A phenylalanine on a loop of the target, a polyketide cyclase/dehydrase from Nitrosococcus, lay against all three helices of a 63-residue minibinder. All structures and effects on binding described here were computed, and none has been tested by experiment.

Target sequence: MVSAQSSIVIVRPVDDVFQFISVNFFQNYPKWSPEVVELEKLSDGPVKVDTLGRQIRNDQGRRTESRFRVTQFEPNRCFSCEGTAQTPFRVIYNFESFDQATKVKFTFELLRVDFFMRPFEKLIEAAIRGGADRVMHNLKGLLEEEATEPSGSAKR

Starting binder sequence: SFEELKEEVEKHPKEIEDLRREYGLEGPPSFEEVEDDPEKKEEYLEKMAKAIKDEIELMASPI

Folding the sequences together gives this model.
């Protein structure tokens, strides 16, 4: 297993941060990950444990499909998904409220690495960490921009 | 970095040949055939490192 974590402080109430990332995951995810070119909620009803989803990513012209399942949904505390296809991954968002802000910790895990890729595990971890840092940076920008009502602000 | 990746490729020629076979990658001659020719060795390292970098980037795509 190869994993990396990144965290950031977002100056927004935890309810807003959690709702943006988890409750509204299927509306917002491509905003913090523009490589996502298709995103589909495969389960009916609100996001909860066992909600199924599918995505297609385009990473520099390489298109990949993955399926995933929500594995943790604890309001204002935790939101987690695991890949259900041949891409065995887990992502975990942990939320901590303090003052008028939220600390978000993002964990990305590759649950299995092919044996011939094992010499490169340090480089894989570095790549995962870079991706995690970008997700955190993007989320901070989006959530702090949305607090100022970007649509209305752009017209003024 | 890409230079670090080239160094790891040079350290692990057997694992690289297993990777080529597993994924069906066509490419330069084997490392043993080029390791004594500095120009061909550099071309080998660049090509294999790029293939591995692309694979790492796909594995590291967060959700």

That residue, target Phe120, belonged to a hydrophobic stretch that included Phe116, Pro119 and Leu123. The end of the binder's third helix and its tail reached a second region, where the target's charged Arg57, Asp59 and Arg62 lay near nonpolar residues such as Leu110 and Ile128. Each design below was made by replacing binder residues in the best design so far.

The first replacement was Asp18Glu, in the second helix, where the aspartate had no steady contact with the target. It was predicted to improve binding and was kept. The glutamate lay against target Phe115 and Phe116, probably because its extra methylene let it reach the rings. Far away, binder Ile63 gained a contact with target Phe25.

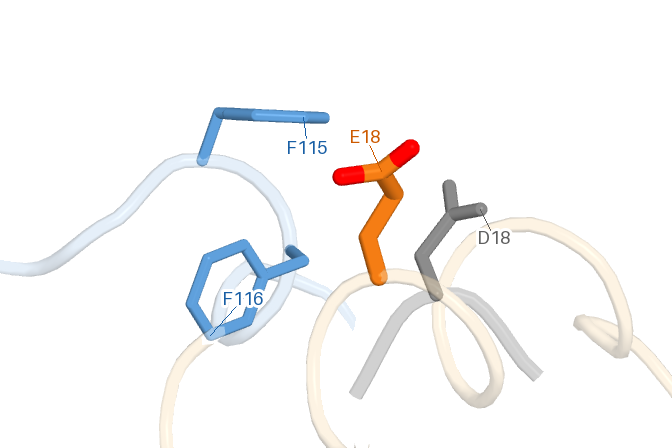
Asp18Glu beside target Phe115 and Phe116, with the old side chain in gray, the new one in orange and target residues in blue. Here and below, any dashes link polar atoms that lie close in one sampled model; the text follows the consensus of the predictions, so the two can differ.

Glu8Val replaced a first-helix glutamate that rested on target Phe120. This design scored above the best so far and took its place. Valine touched target Pro119 as well as Phe120, and a nonpolar side chain plausibly suited those rings better than a carboxylate, which is costly to withdraw from water.

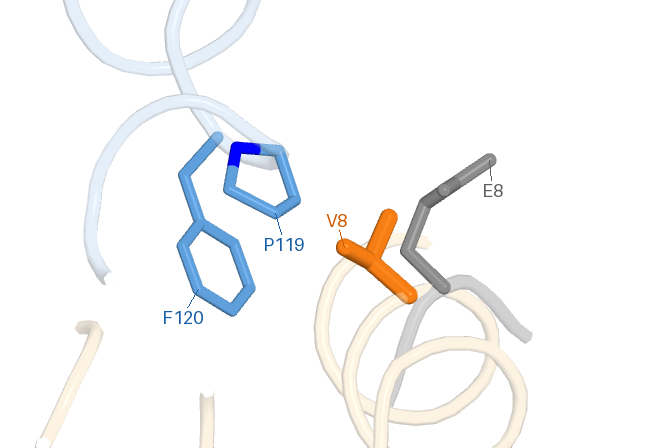
Glu8Val with target Pro119 and Phe120.

Ile52Phe+Glu57Asp+Leu58Lys altered the third helix, where Ile52 touched target Phe120, Glu57 grazed target Gln60, and Leu58 lay against target Arg62 and Thr64. Predicted binding was about the same, and the replacements were set aside. Phe52 still met Phe120, Asp57 grazed Arg62, and Lys58 reached Arg62 and target Gln86. Binder Met59 gained a contact with target Met117, but binder Glu55 lost its salt bridge to Arg62, so gains and losses may have cancelled.

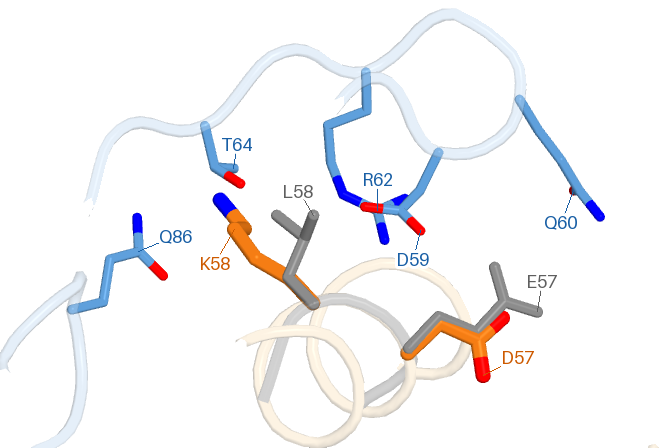
Leu58Lys and Glu57Asp near target Gln60, Arg62, Thr64 and Gln86.

His12Glu+Leu19Lys+Ile52Leu changed residues along the hydrophobic stretch. His12, in a loop, had touched target Pro119; Leu19, in the second helix, target Phe116 and Met117; and Ile52, target Phe120. The design scored far below the best so far. It could not be placed reliably on the target, leaving no new contacts to interpret. Putting charges against a nonpolar surface was a likely cause, though no single replacement could be blamed.

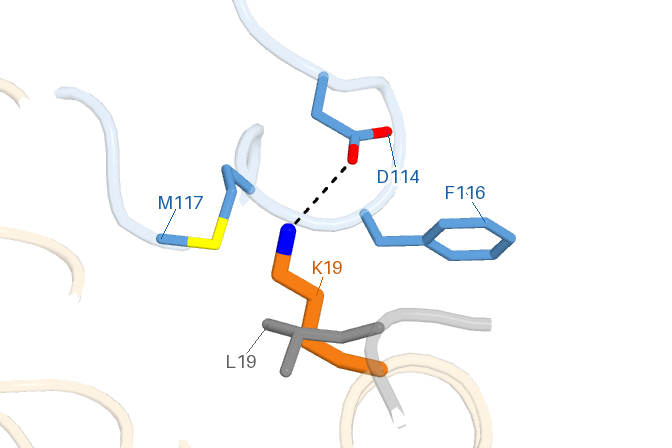
Leu19Lys with target Asp114, Phe116 and Met117.

Ile52Tyr changed only the third-helix isoleucine beside target Phe120. It was predicted to impair binding severely. Tyrosine kept that contact, while binder Glu15 lost touch with target Phe116. Since phenylalanine had been tolerated here, albeit alongside other replacements, the polar hydroxyl was a likelier problem than the ring.

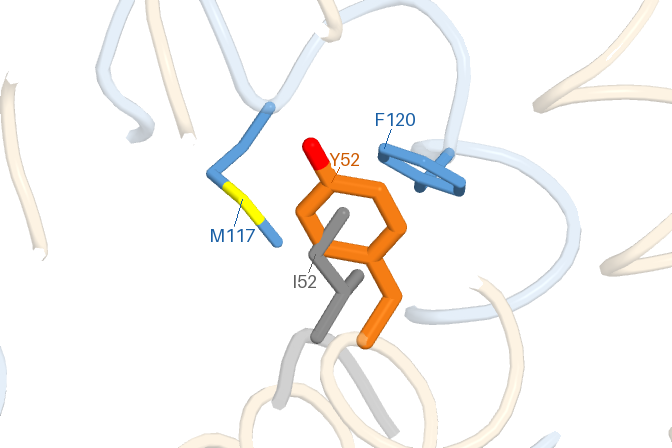
Ile52Tyr with target Met117 and Phe120.

Next came Glu15Asp+Asp54Trp+Ile56Phe. In the second helix, Glu15 had rested on target Phe116 and Pro119. In the third, Asp54 had formed a backbone hydrogen bond with target Arg62, and Ile56 had touched target Leu123 and Ile124. The design was predicted to bind far more weakly, and its position on the target was uncertain. The large aromatic side chains may have crowded the interface, but their effect could not be separated from the shortening at position 15.

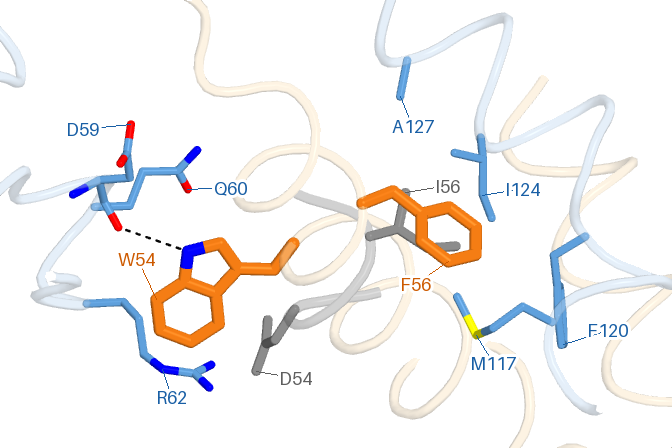
Ile56Phe and Asp54Trp amid target Arg62, Met117, Phe120 and Ile124.

Ala60Ile replaced an alanine near the end of the third helix that contacted target Ala127 and Ile128. The design was predicted to bind more tightly and became the best so far, now carrying Glu18, Val8 and Ile60. Isoleucine kept the alanine's partners and reached target Phe108, suggesting that it filled spare hydrophobic space. Its neighbors also adjusted: binder Ser61 gained a hydrogen bond to target Arg57, while binder Ile56 and Met59 lost contact with target Leu123 and Ile124, respectively.

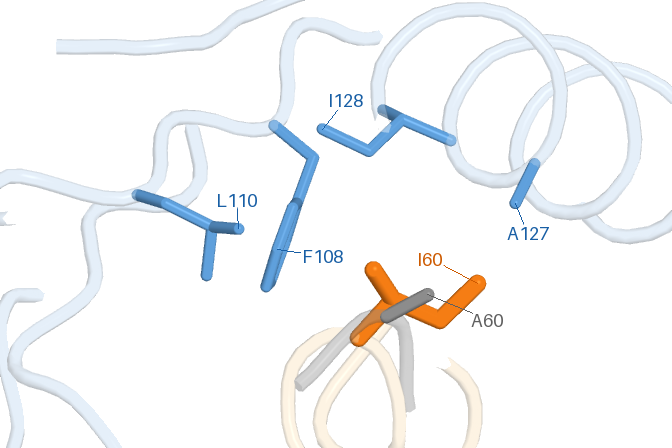
Ala60Ile among target Phe108, Leu110, Ala127 and Ile128.

Ile52Ala shortened the side chain that met target Phe120 from the third helix. The design scored level with the best so far and was not adopted. Even alanine reached Phe120, so bulk seemed unnecessary here. Binder Leu19 and Met59 picked up target Met117, perhaps offsetting the hydrogen bonds that binder Ser61 lost to target Arg57 and Asp59.

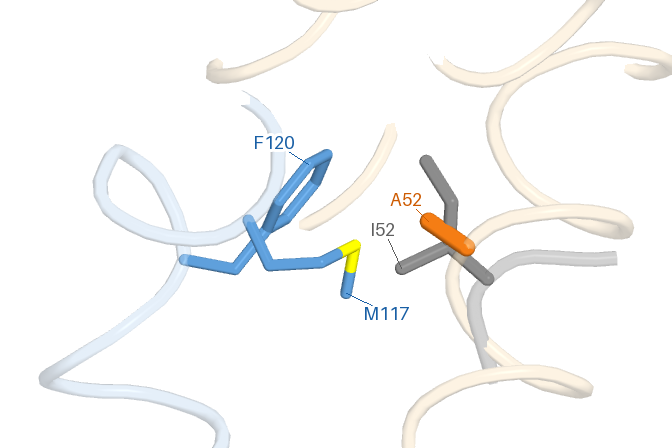
Ile52Ala with target Met117 and Phe120.

In Leu19Gln+Leu58Arg+Ser61Gly, the leucines had touched target Phe116 and Arg62, respectively, and the serine ending the third helix had hydrogen-bonded to target Arg57 and Asp59. The combination was predicted to impair binding. Gln19 lay against target Phe115 and Phe116, Arg58 hydrogen-bonded to target Gln86 but sat close to the likewise positive Arg62, and Gly61 kept only the backbone bond to Arg57. An amide on a nonpolar patch, charge repulsion and the missing serine hydroxyl could each have contributed.

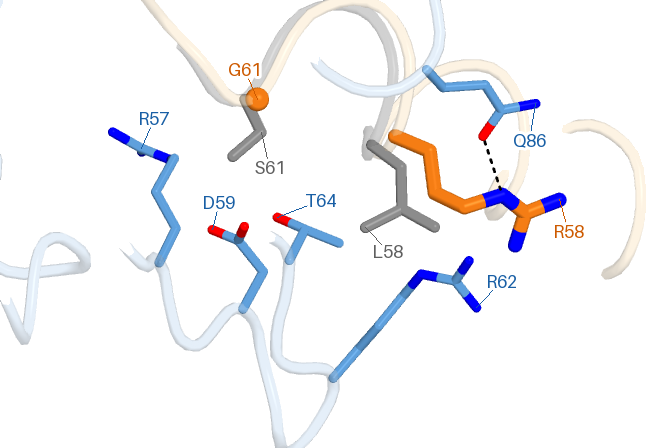
Leu58Arg and Ser61Gly near target Arg57, Asp59, Arg62 and Gln86.

Val9Phe enlarged a first-helix valine in contact with target Phe120. It scored below the best design so far. The new ring still met Phe120, but binder Glu4 and Tyr23 lost target Leu123 and Phe116, respectively, and binder Glu55 came near the like charge of target Asp114. The added bulk may have shifted how the binder sat.

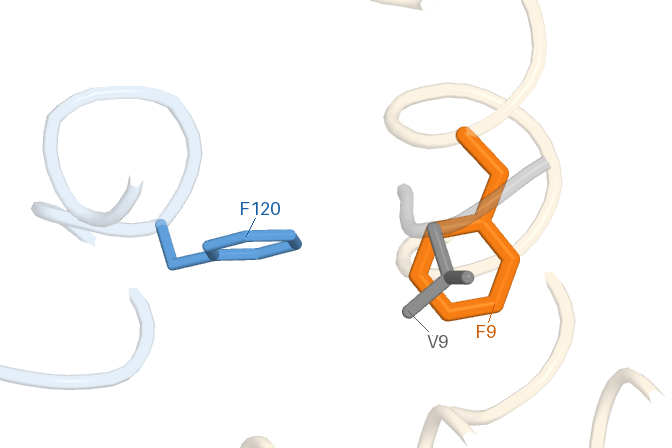
Val9Phe beside target Phe120.

Val9Leu put a longer aliphatic side chain in the same place against target Phe120. It too was predicted to weaken binding. Leucine held the contact, while in the binder's second helix Ile16 lost Phe120 and Leu19 gained it. Both results suggested that position 9 had room for valine and little more.

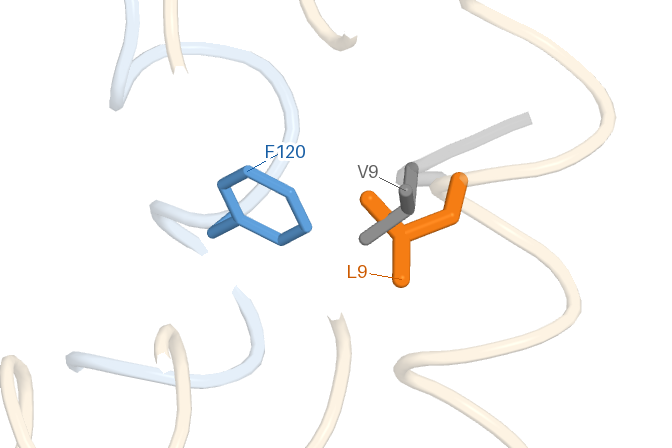
Val9Leu beside target Phe120.

Ile16Ala trimmed a second-helix isoleucine that also leaned on target Phe120. Predicted binding hardly changed, and isoleucine stayed. Alanine only brushed the ring, while binder Leu19 gained target Met117. Either the original contact contributed little or the new one made up for it.

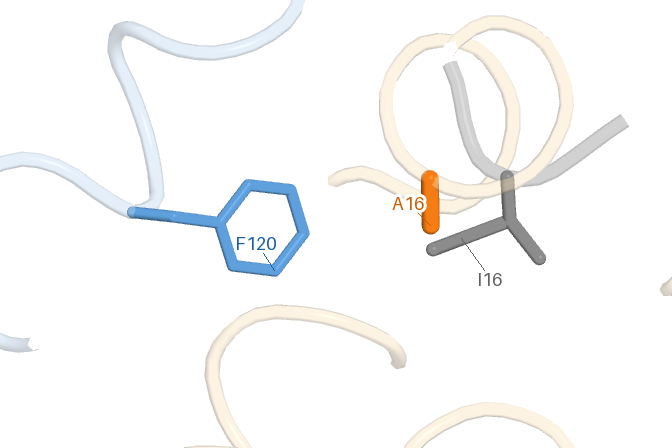
Ile16Ala beside target Phe120.

Glu18Leu replaced the glutamate lying along target Phe115 and Phe116. The design scored about the same as the best so far, so glutamate remained. Leucine touched the same rings, which suggested that reaching them mattered more than whether the side chain ended in a charge.

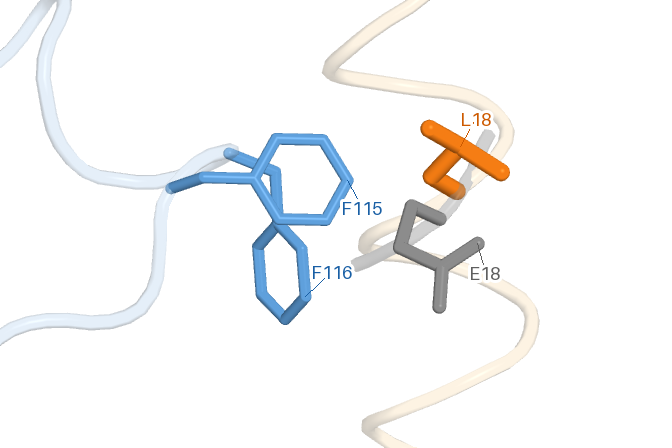
Glu18Leu with target Phe115 and Phe116.

Val8Leu lengthened the valine that touched target Pro119 and Phe120. It made no clear difference to predicted binding and was not kept. Leucine held Phe120 and exchanged Pro119 for target Leu123, apparently an even trade between nonpolar contacts.

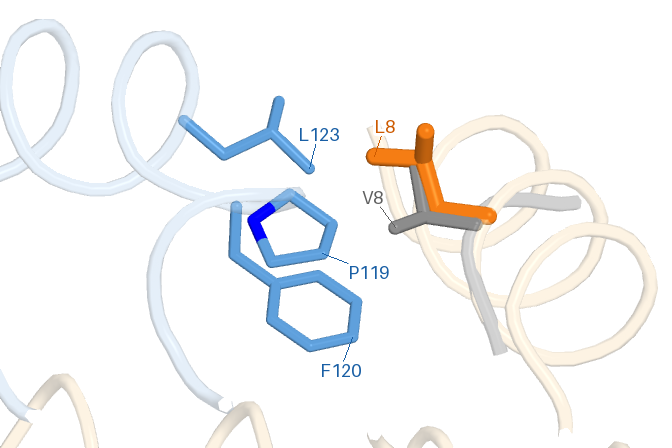
Val8Leu with target Pro119, Phe120 and Leu123.

Tyr23Met replaced a second-helix tyrosine resting on target Phe116. Predicted binding was again essentially unchanged, and tyrosine was retained. Methionine made no lasting contact with the target, although binder Leu19 gained target Met117. The tyrosine's contact thus appeared dispensable.

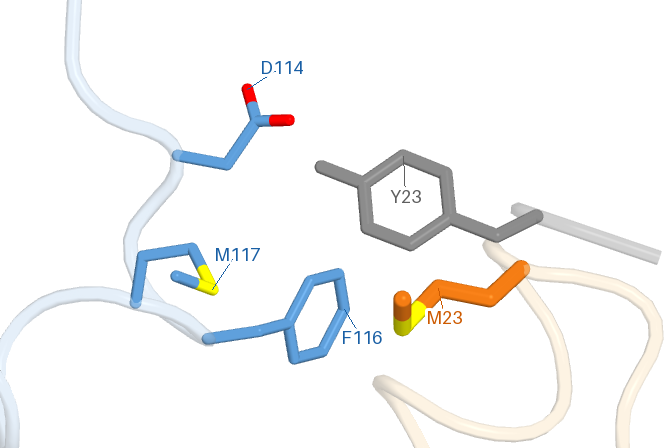
Tyr23Met near target Asp114, Phe116 and Met117.

Ile52Gln put an amide where isoleucine met target Phe120. The design was predicted to bind more weakly. Glutamine still touched the ring, but binder Glu15 lost target Phe116 and Pro119, and binder Glu18 lost target Phe115. As with tyrosine, a polar group here seemed to disturb the fit of the second helix.

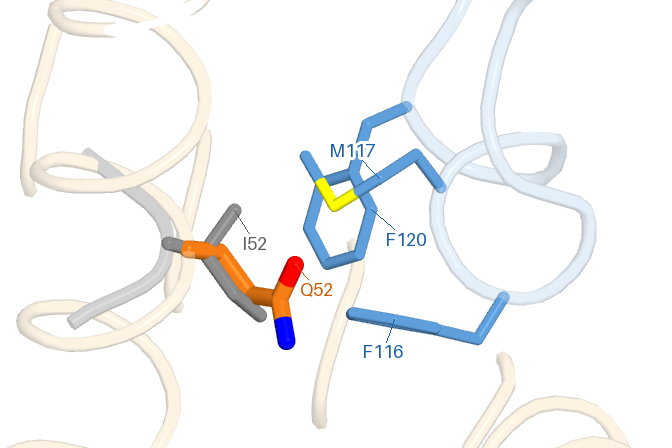
Ile52Gln with target Phe116, Met117 and Phe120.

Glu22Arg+Ile52Ala+Leu58Lys changed a second-helix glutamate lying on target Phe116, along with the third-helix residues touching target Phe120 and Arg62. It was predicted to improve binding, and all three replacements were kept. Each new residue held the old partner, Lys58 added target Gln86, and binder Met59 gained target Met117, while binder Tyr23 lost Phe116. Ala52 alone had been neutral, as had an earlier combination containing Lys58. Arginine may have suited the aromatic face of Phe116, but it was never tried alone, so the gain belonged to the set.

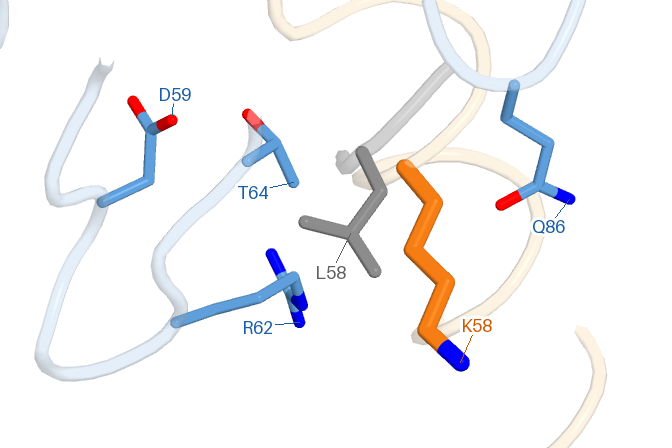
Leu58Lys near target Asp59, Arg62, Thr64 and Gln86.

This last design, Glu8Val+Asp18Glu+Glu22Arg+Ile52Ala+Leu58Lys+Ala60Ile, was the best overall. It scored far above the starting binder, and its interface was modeled with confidence.

Final binder sequence: SFEELKEVVEKHPKEIEELRRRYGLEGPPSFEEVEDDPEKKEEYLEKMAKAAKDEIEKMISPI

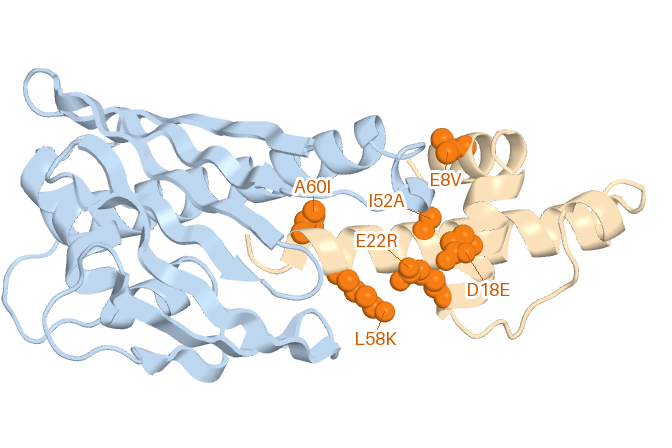
The whole final complex, with the target in pale blue, the binder in pale orange and the side chains that differ from the start as orange spheres.

The predictions favored a binder that surrounded target Phe120 with nonpolar side chains, from positions 5, 8, 9, 16 and 52. Valine or leucine served at 8, valine was preferred to larger residues at 9, and alanine sufficed at 16 and 52. Along target Phe115 and Phe116, they favored a side chain at 18 that reached the rings, whether glutamate or leucine, and the best design also set Leu19 and Arg22 against Phe116.

In the second region, the predictions favored isoleucine over alanine at binder position 60, against target Ala127 and Ile128, with binder Ile56, Met59, Pro62 and Ile63 supplying further nonpolar contact. Polar binder residues met the charged part of the site in the best design: Asp54 and Glu57 formed salt bridges to target Arg62, Lys58 lay along Arg62 and Gln86, and Ser61 hydrogen-bonded to target Arg57 and Asp59. The clearest things to avoid were polar groups at 52 and extra bulk at 9. Judging only from combined replacements, the predictions also argued against a negative charge at 12, polar or charged residues at 19, large aromatics at 54 and 56, arginine at 58 and glycine at 61.